# Editing a minibinder against an M67 family metallopeptidase

The target was an M67 family metallopeptidase from an Omnitrophica bacterium.

Target sequence: MNPDLSELRITGEALERMLEHFRRELPREGCGFLAGRGGLAHRFYPIHNINPDLRRFLMDPLHAHRTEVSILRRGQRILGICHSHPEGECVPSRWDISGSFFDADLRLPMWIEEVQVIALMVPTENPVVRGFRIEAGGKVTEVPLRIEESEPLASGAEVG

Starting binder sequence: MTKRQVETMEEIIEFAGELAEENVENFTFEEINEATGDDLREIRDVTIELGEDAGLYLKSAFKWAGYYFDQILKMRVEEKLAQ

Modelled complex:
């Protein structure tokens, strides 16, 4: 049931909506959640970045809270914690690492099973998207992203 | 959610922001980092003790309050260290 630890599966549609949001936010960092069922992230939920500094992001905590509750009520789970780098490198910064913990000693991760997804938006037309898991002690491990396409439904199963 | 539930979640999150602001003004960087961990650990422990019957709203509210508290502290400390 839980092969999620070795990869993050994302539909092409969810990825496309994430990148569309990140492009709209330029030159600011964009952020949001990838969520879905059965370990497949099939929907992107944008979250407001309320940081006045264009070089960083701070998720609006009320928006994030309400969105997480909505995700859970739909029977989904947050699978990816996403943000963009308008420039620089497609890896977690020191602030991305420290910001993933409730404590200064890096012992209490905020995100245990969720993958941190970073999109480098340079060049904007061909962003680089990578996933990472940030674990206790600040250990960063890359998580491969697997893009899955929606399959057509069998004939006779859908009317509409 | 009731109006009271929404107000309670917002109050928890706003309180975390105010607490972070006060700690930056009165403490060293090391003290802030240590206090942040202890406070957020306590919030997490309360959430775990309440279990799954505590309601999705309260559990989520405590998590995002802790996020906000920690992020605000880190940003303010960085501002003080900038020259």
């Amino acid at each position: 049931m839980n092969p999620d630890l070795s990869e993050l599966r994302i539909t092409g549609e969810a990825l496309e909506r994430m990148l569309e949001h990140f492009r709209r936010e330029l030159p600011r960092e964009g952020c949001g959640f990838l969520a879905g069922r059965g370990g497949l992230a099939h929907r992107f939920y944008p979250i407001h970045n309320i940081n006045p500094d264009l070089r960083r992001f701070l998720m609006d905590p009320l928006h994030a809270h309400r969105t997480e509750v909505s995700i859970l009520r739909r029977g989904q789970r947050i699978l990816g914690i996403c943000h963009s780098h308008p420039e620089g490198e497609c890896v977690p910064s020191r602030w991305d690492i420290s910001g993933s913990f409730f404590d200064a000693d890096l012992r209490l991760p905020m995100w245990i099973e969720e993958v941190q997804v970073i999109a480098l938006m340079v060049p904007t037309e061909n962003p680089v998207v990578r996933g990472f898991r940030i674990e206790a002690g600040g250990k960063v491990t890359e998580v491969p992203l697997r893009i899955e396409e929606s399959e057509p439904l069998a004939s006779g199963a859908e009317v509409g | 959610m009731t109006k009271r539930q929404v107000e309670t979640m917002e109050e928890i999150i706003e309180f975390a922001g105010e607490l972070a602001e006060e700690n930056v003004e009165n403490f060293t960087f090391e003290e802030i980092n240590e206090a942040t961990g202890d406070d957020l650990r306590e919030i997490r422990d309360v959430t775990i003790e309440l279990g799954e019957d505590a309601g999705l709203y309260l559990k989520s509210a405590f998590k995002w309050a802790g996020y906000y508290f920690d992020q605000i502290l880190k940003m303010r400390v960085e501002e003080k260290l900038a020259q």

All structures and binding effects were computed rather than measured, and may be mistaken.

## 1. G66A

The predicted effect of G66A was to strengthen binding. In binder helix 4, G66 had only grazed target F102, whereas alanine rested against it. The added methyl group probably helped by covering aromatic surface, steadying the helix, or both. This variant became the template, the best design so far and the base for further edits.

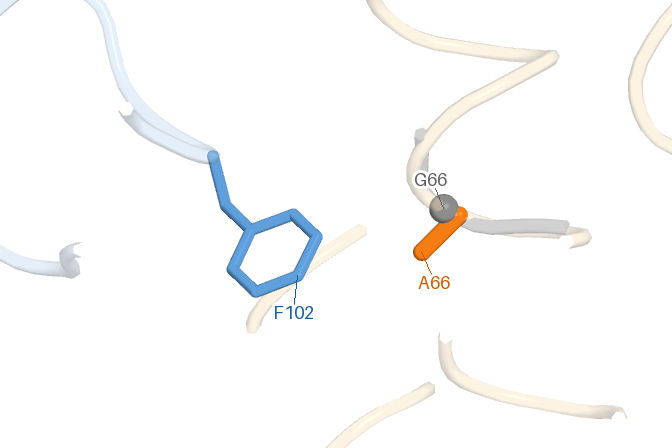
G66A beside target F102, with the old side chain gray, the new one orange and target residues blue. Throughout, dashed lines are the polar contacts of just the one model drawn; the text counts only contacts that most of the models share.

## 2. E78D

With E78D, binding was expected to be poorer. In helix 4, binder E78 had formed a salt bridge with target R56 and leaned on target W95. Aspartate kept the W95 contact but lost the bridge, probably because it is one carbon shorter. The binder also shifted, and its A61 backbone lost a hydrogen bond to target H65. The template kept E78.

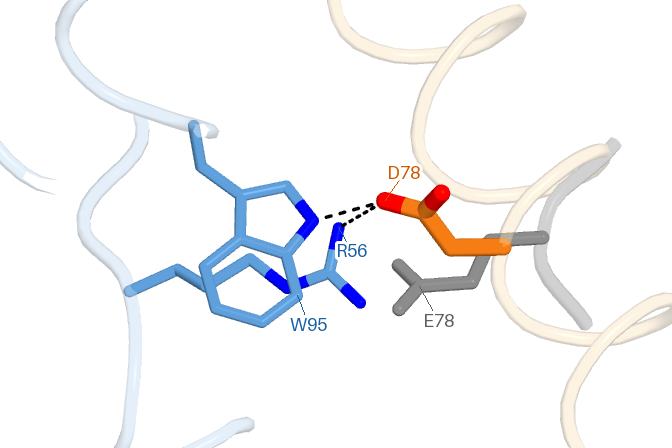
E78D with target R56 and W95.

## 3. E18K

There was reason to expect that E18K made binding neither stronger nor weaker. Neither side chain at this helix 1 position held a lasting contact with the target, which may explain why reversing the charge mattered so little. The edit was not kept.

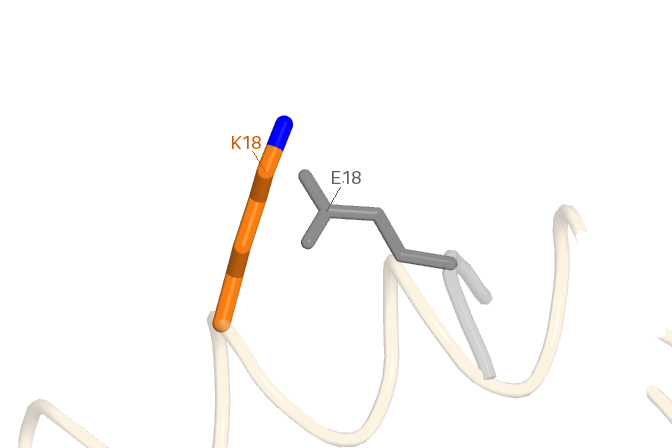
E18K, with the old binder laid onto the new pose and no target residue close enough to draw.

## 4. Q71E

Carrying Q71E, the binder formed a stronger predicted interaction than the template did. Both side chains at this helix 4 position lay against target L58, but glutamate gave up glutamine's hydrogen bond to the target G99 backbone. As the binder repositioned, its K74 settled against target S98 and lost a hydrogen bond to the target F101 backbone. These exchanges did not clearly explain the gain. The template became G66A/Q71E.

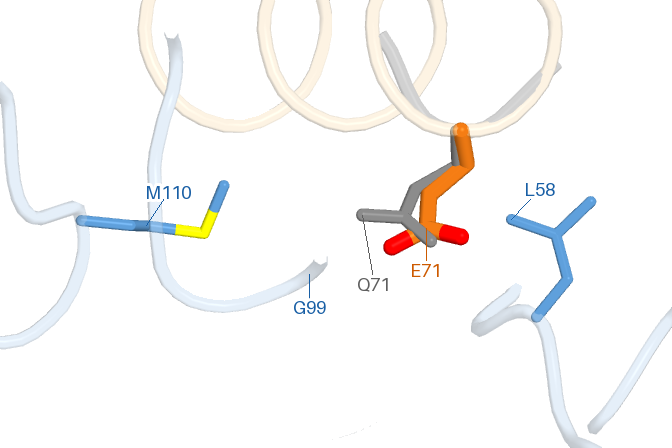
Q71E with target L58, G99 and M110.

## 5. F29L

Modelling indicated that F29L weakened the interface. Neither residue at this helix 2 position touched the target consistently, but the binder moved: its M9 left target L62, and its S60 came against target E68. The larger aromatic ring may have helped hold the binder's helices in place. F29 was retained.

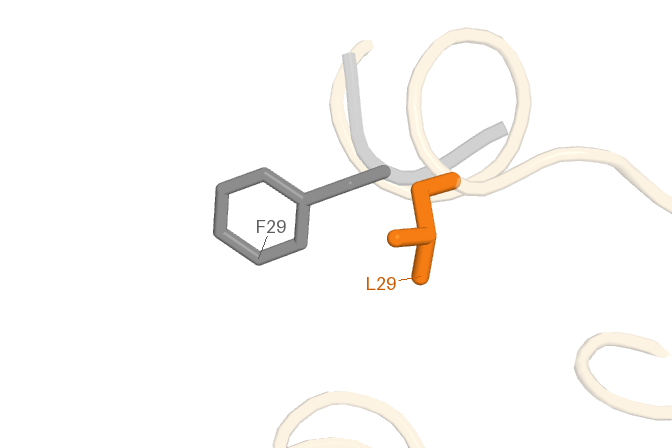
F29L, with the old binder overlaid on the new pose and no target residue within drawing range.

## 6. V6I

In predicted binding, the V6I variant fell far short of the template. Neither valine nor isoleucine at this helix 1 position made a stable target contact, so the contacts left the large loss unexplained. The edit was dropped.

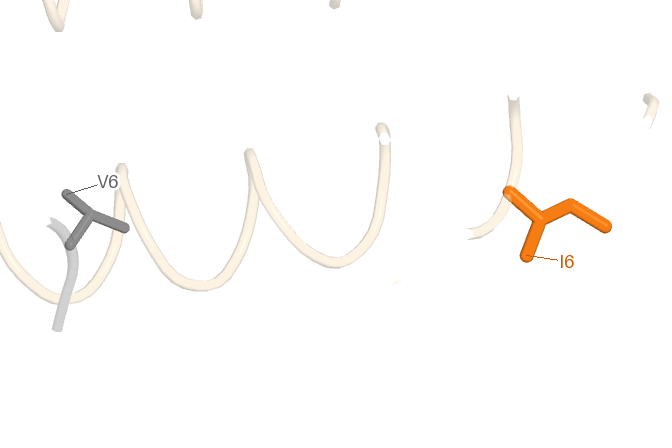
V6I, with the old binder placed on the new pose and no target residue near enough to show.

## 7. M9E

What M9E did to computed binding was weaken it. From helix 1, binder M9 had lain across target L62 and H65, and glutamate held neither contact. A charged group was probably a poor substitute for flexible, nonpolar methionine on this surface. New packing between binder S60 and target E68 did not make up the difference, and M9 stayed.

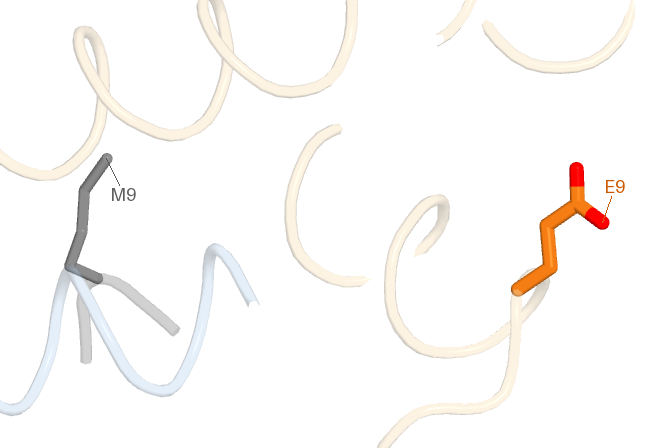
M9E, with the old binder superimposed on the new pose and no target residue close enough to draw.

## 8. A66G

On reverting to glycine with A66G, binding was predicted to be poorer. In this template, binder A66 had no persistent target contact, and glycine only brushed target F102, so alanine's advantage may have come from its greater preference for a helix.

Elsewhere, binder I13, D70 and E78 gained interactions, while binder M9, W64 and K74 lost packing against target L62, P61 and S98, respectively. The template kept A66.

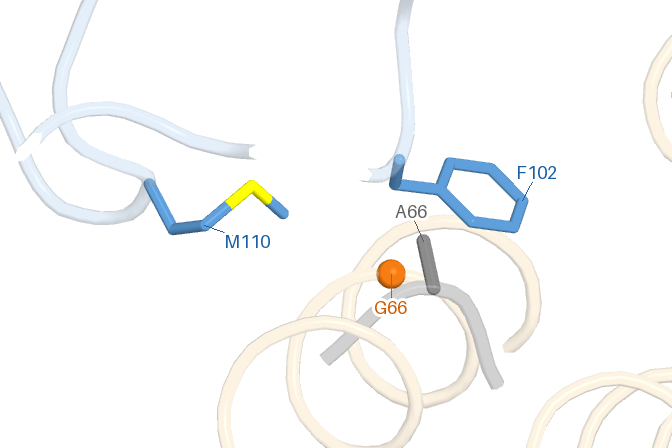
A66G with target F102 and M110.

## 9. Y68E

There was reason to expect much weaker binding from Y68E. In helix 4, binder Y68 had covered target L58 and P61. With glutamate, the binder could not be placed reliably on the target, so its new contacts were unknown. Trading a broad ring for a charge beside two nonpolar residues plausibly removed an important anchor. The edit was discarded.

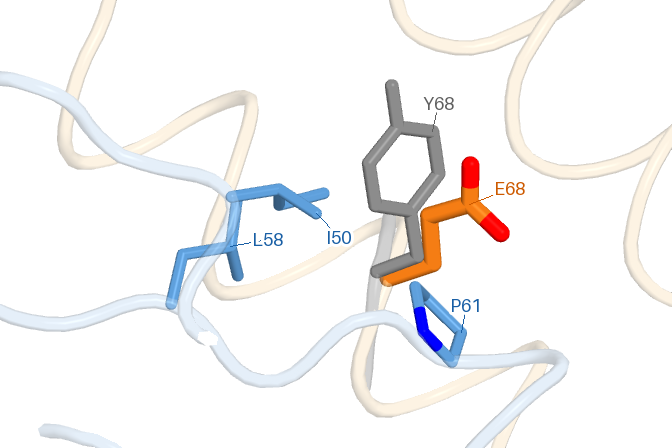
Y68E with target I50, L58 and P61.

## 10. N33H

With N33H, the binder's modelled interaction was weaker than the template's. This helix 2 position had no regular target contact before or after. The binder shifted, bringing its I13 against target H65, while its M9 and K74 lost packing with target L62 and S98, respectively. The effect therefore seemed indirect. N33 was retained.

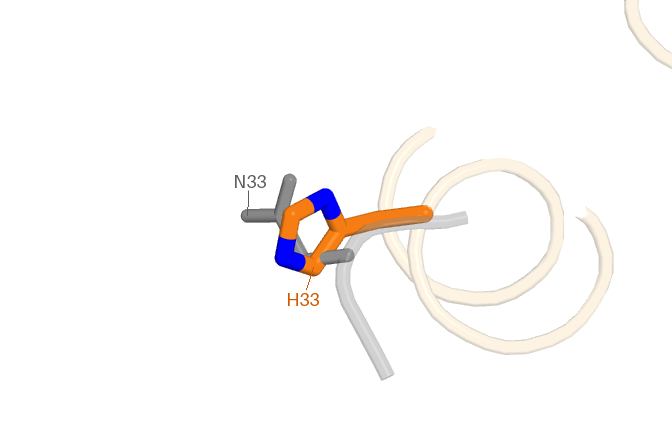
N33H, with the old binder laid over the new pose and no target residue near enough to appear.

## 11. K74M

The prediction was that K74M greatly weakened the interface. In helix 4, binder K74 had rested against target W95 and S98 and hydrogen-bonded to the S98 backbone. Methionine kept only the W95 contact, suggesting that lysine's polar tip mattered as well as its hydrocarbon stem. Binder M9 also parted from target L62, and binder K63 from target W111. The template kept K74.

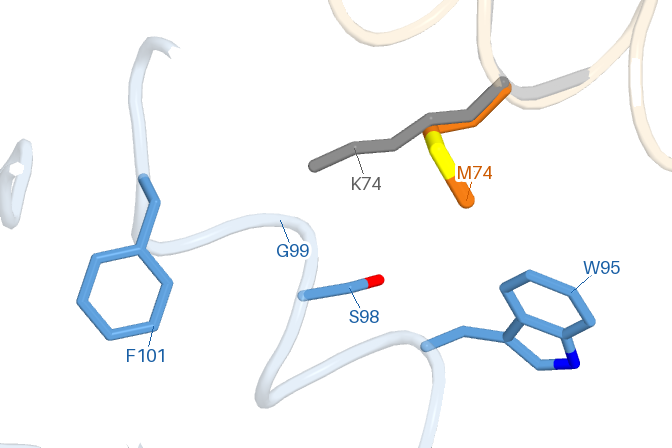
K74M with target W95, S98, G99 and F101.

## 12. M75L

The M75L variant underperformed the template by a wide margin in computed binding. Binder M75, in helix 4, had skimmed target N51 and L58, and leucine touched target R56 and L58 just as lightly. The pose changed, and binder M9 lost target L62. Branched leucine may have fitted less readily than flexible methionine, though such faint contacts hardly explained so large a loss. M75 stayed.

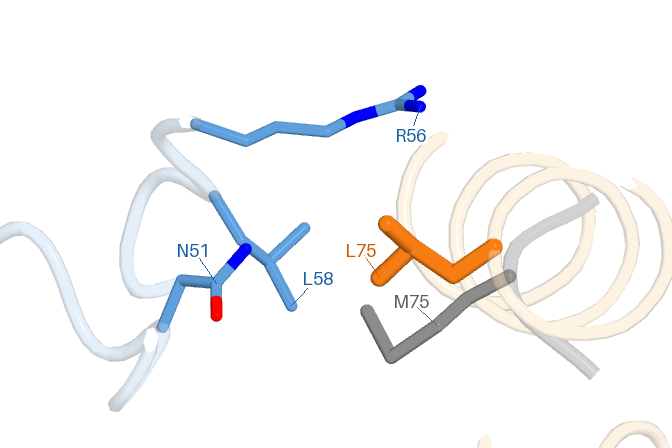
M75L with target N51, R56 and L58.

## 13. Y57N

The predicted effect of Y57N was to strengthen binding greatly. In the loop before helix 4, binder Y57 had pressed against target V69 and R73, whereas asparagine only grazed target H65, V69 and L72.

New contacts appeared near the binder's N-terminus, where M1 met target H65 and R66, and V6 met target L62. Removing the bulky ring may have let that end settle against the target helix. The template became Y57N/G66A/Q71E.

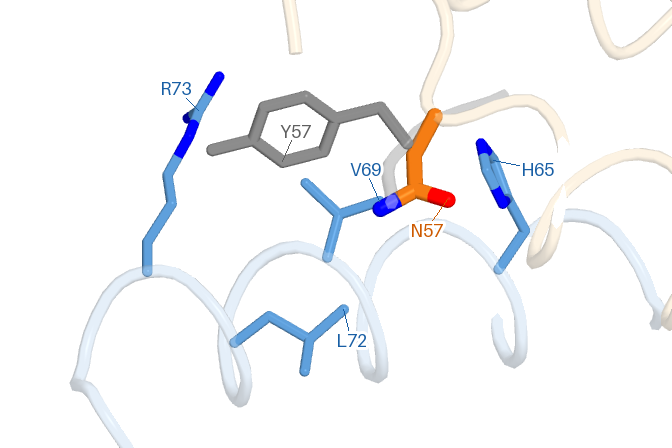
Y57N with target H65, V69, L72 and R73.

## 14. E10K

With E10K, binding was expected to be comparable to the template's. Glutamate and lysine at this helix 1 position both lay against target L62, suggesting that the contact relied on their carbon chains more than their charge. The edit was not carried forward.

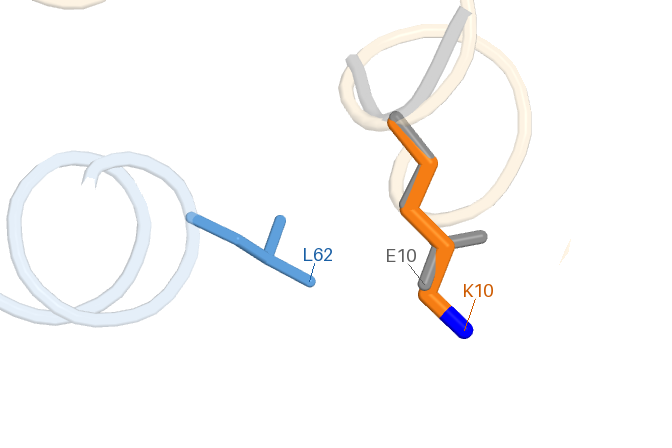
E10K with target L62.

## 15. I32V

There was reason to expect little change in binding from I32V. Neither residue at this helix 2 position engaged the target steadily, and the binder appeared to tolerate losing one carbon there. The template kept I32.

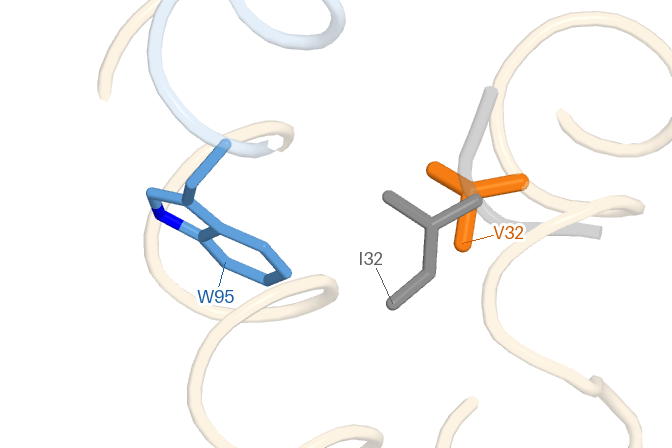
I32V with target W95.

## 16. E10I

Carrying E10I, the binder roughly matched the template in predicted binding. Isoleucine preserved the helix 1 contact with target L62, while binder V6 lost its contact with target R66. As acidic, basic and nonpolar residues fared alike, this position seemed permissive. The edit was not kept.

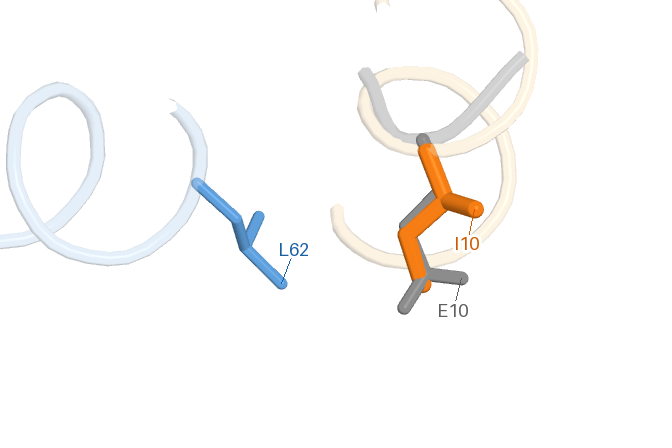
E10I with target L62.

## The final design

The best design overall was Y57N/G66A/Q71E. It was predicted to bind far better than the starting binder, and its interface was modelled with confidence.

Final binder sequence: MTKRQVETMEEIIEFAGELAEENVENFTFEEINEATGDDLREIRDVTIELGEDAGLNLKSAFKWAAYYFDEILKMRVEEKLAQ

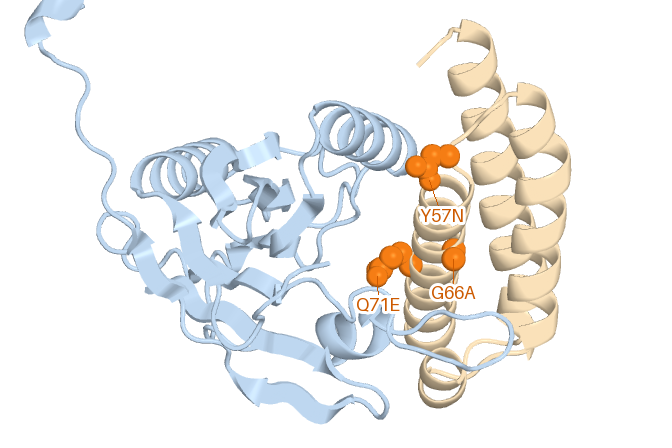
The whole final complex, with the target pale blue, the binder pale orange and the side chains changed by Y57N/G66A/Q71E as orange spheres.

## What this target wants from a binder

The predictions favored an interface built on the aromatic face of binder helix 4. Binder W64 lay against target F33, M59, A64, H65 and W111, binder Y67 against target L58, M59 and M110, and binder Y68 against target L58 and P61. Target E68 took hydrogen bonds from binder S60 and W64 and a salt bridge from binder K63. Of these binder residues only Y68 was edited, so the others' importance was inferred from structure alone.

Around that core, the predictions favored alanine at binder position 66 beside target F102, glutamate at 71 beside target L58, and lysine at 74 to combine packing and hydrogen bonding at target W95 and S98. Glutamate was preferred to aspartate at 78, although its early salt bridge was absent from the final interface. Facing the target helix that bears L62 and H65, the binder did better with methionine at 9 and much better with asparagine than bulky tyrosine at 57. Binder positions 10, 18 and 32 tolerated the edits tried.

The predictions argued against putting glutamate at the binder's nonpolar contact positions 9 and 68, removing the amine at 74, or returning glycine to 66. They also disfavored F29L, N33H and especially V6I and M75L, so a residue with little direct target contact was not necessarily free to change.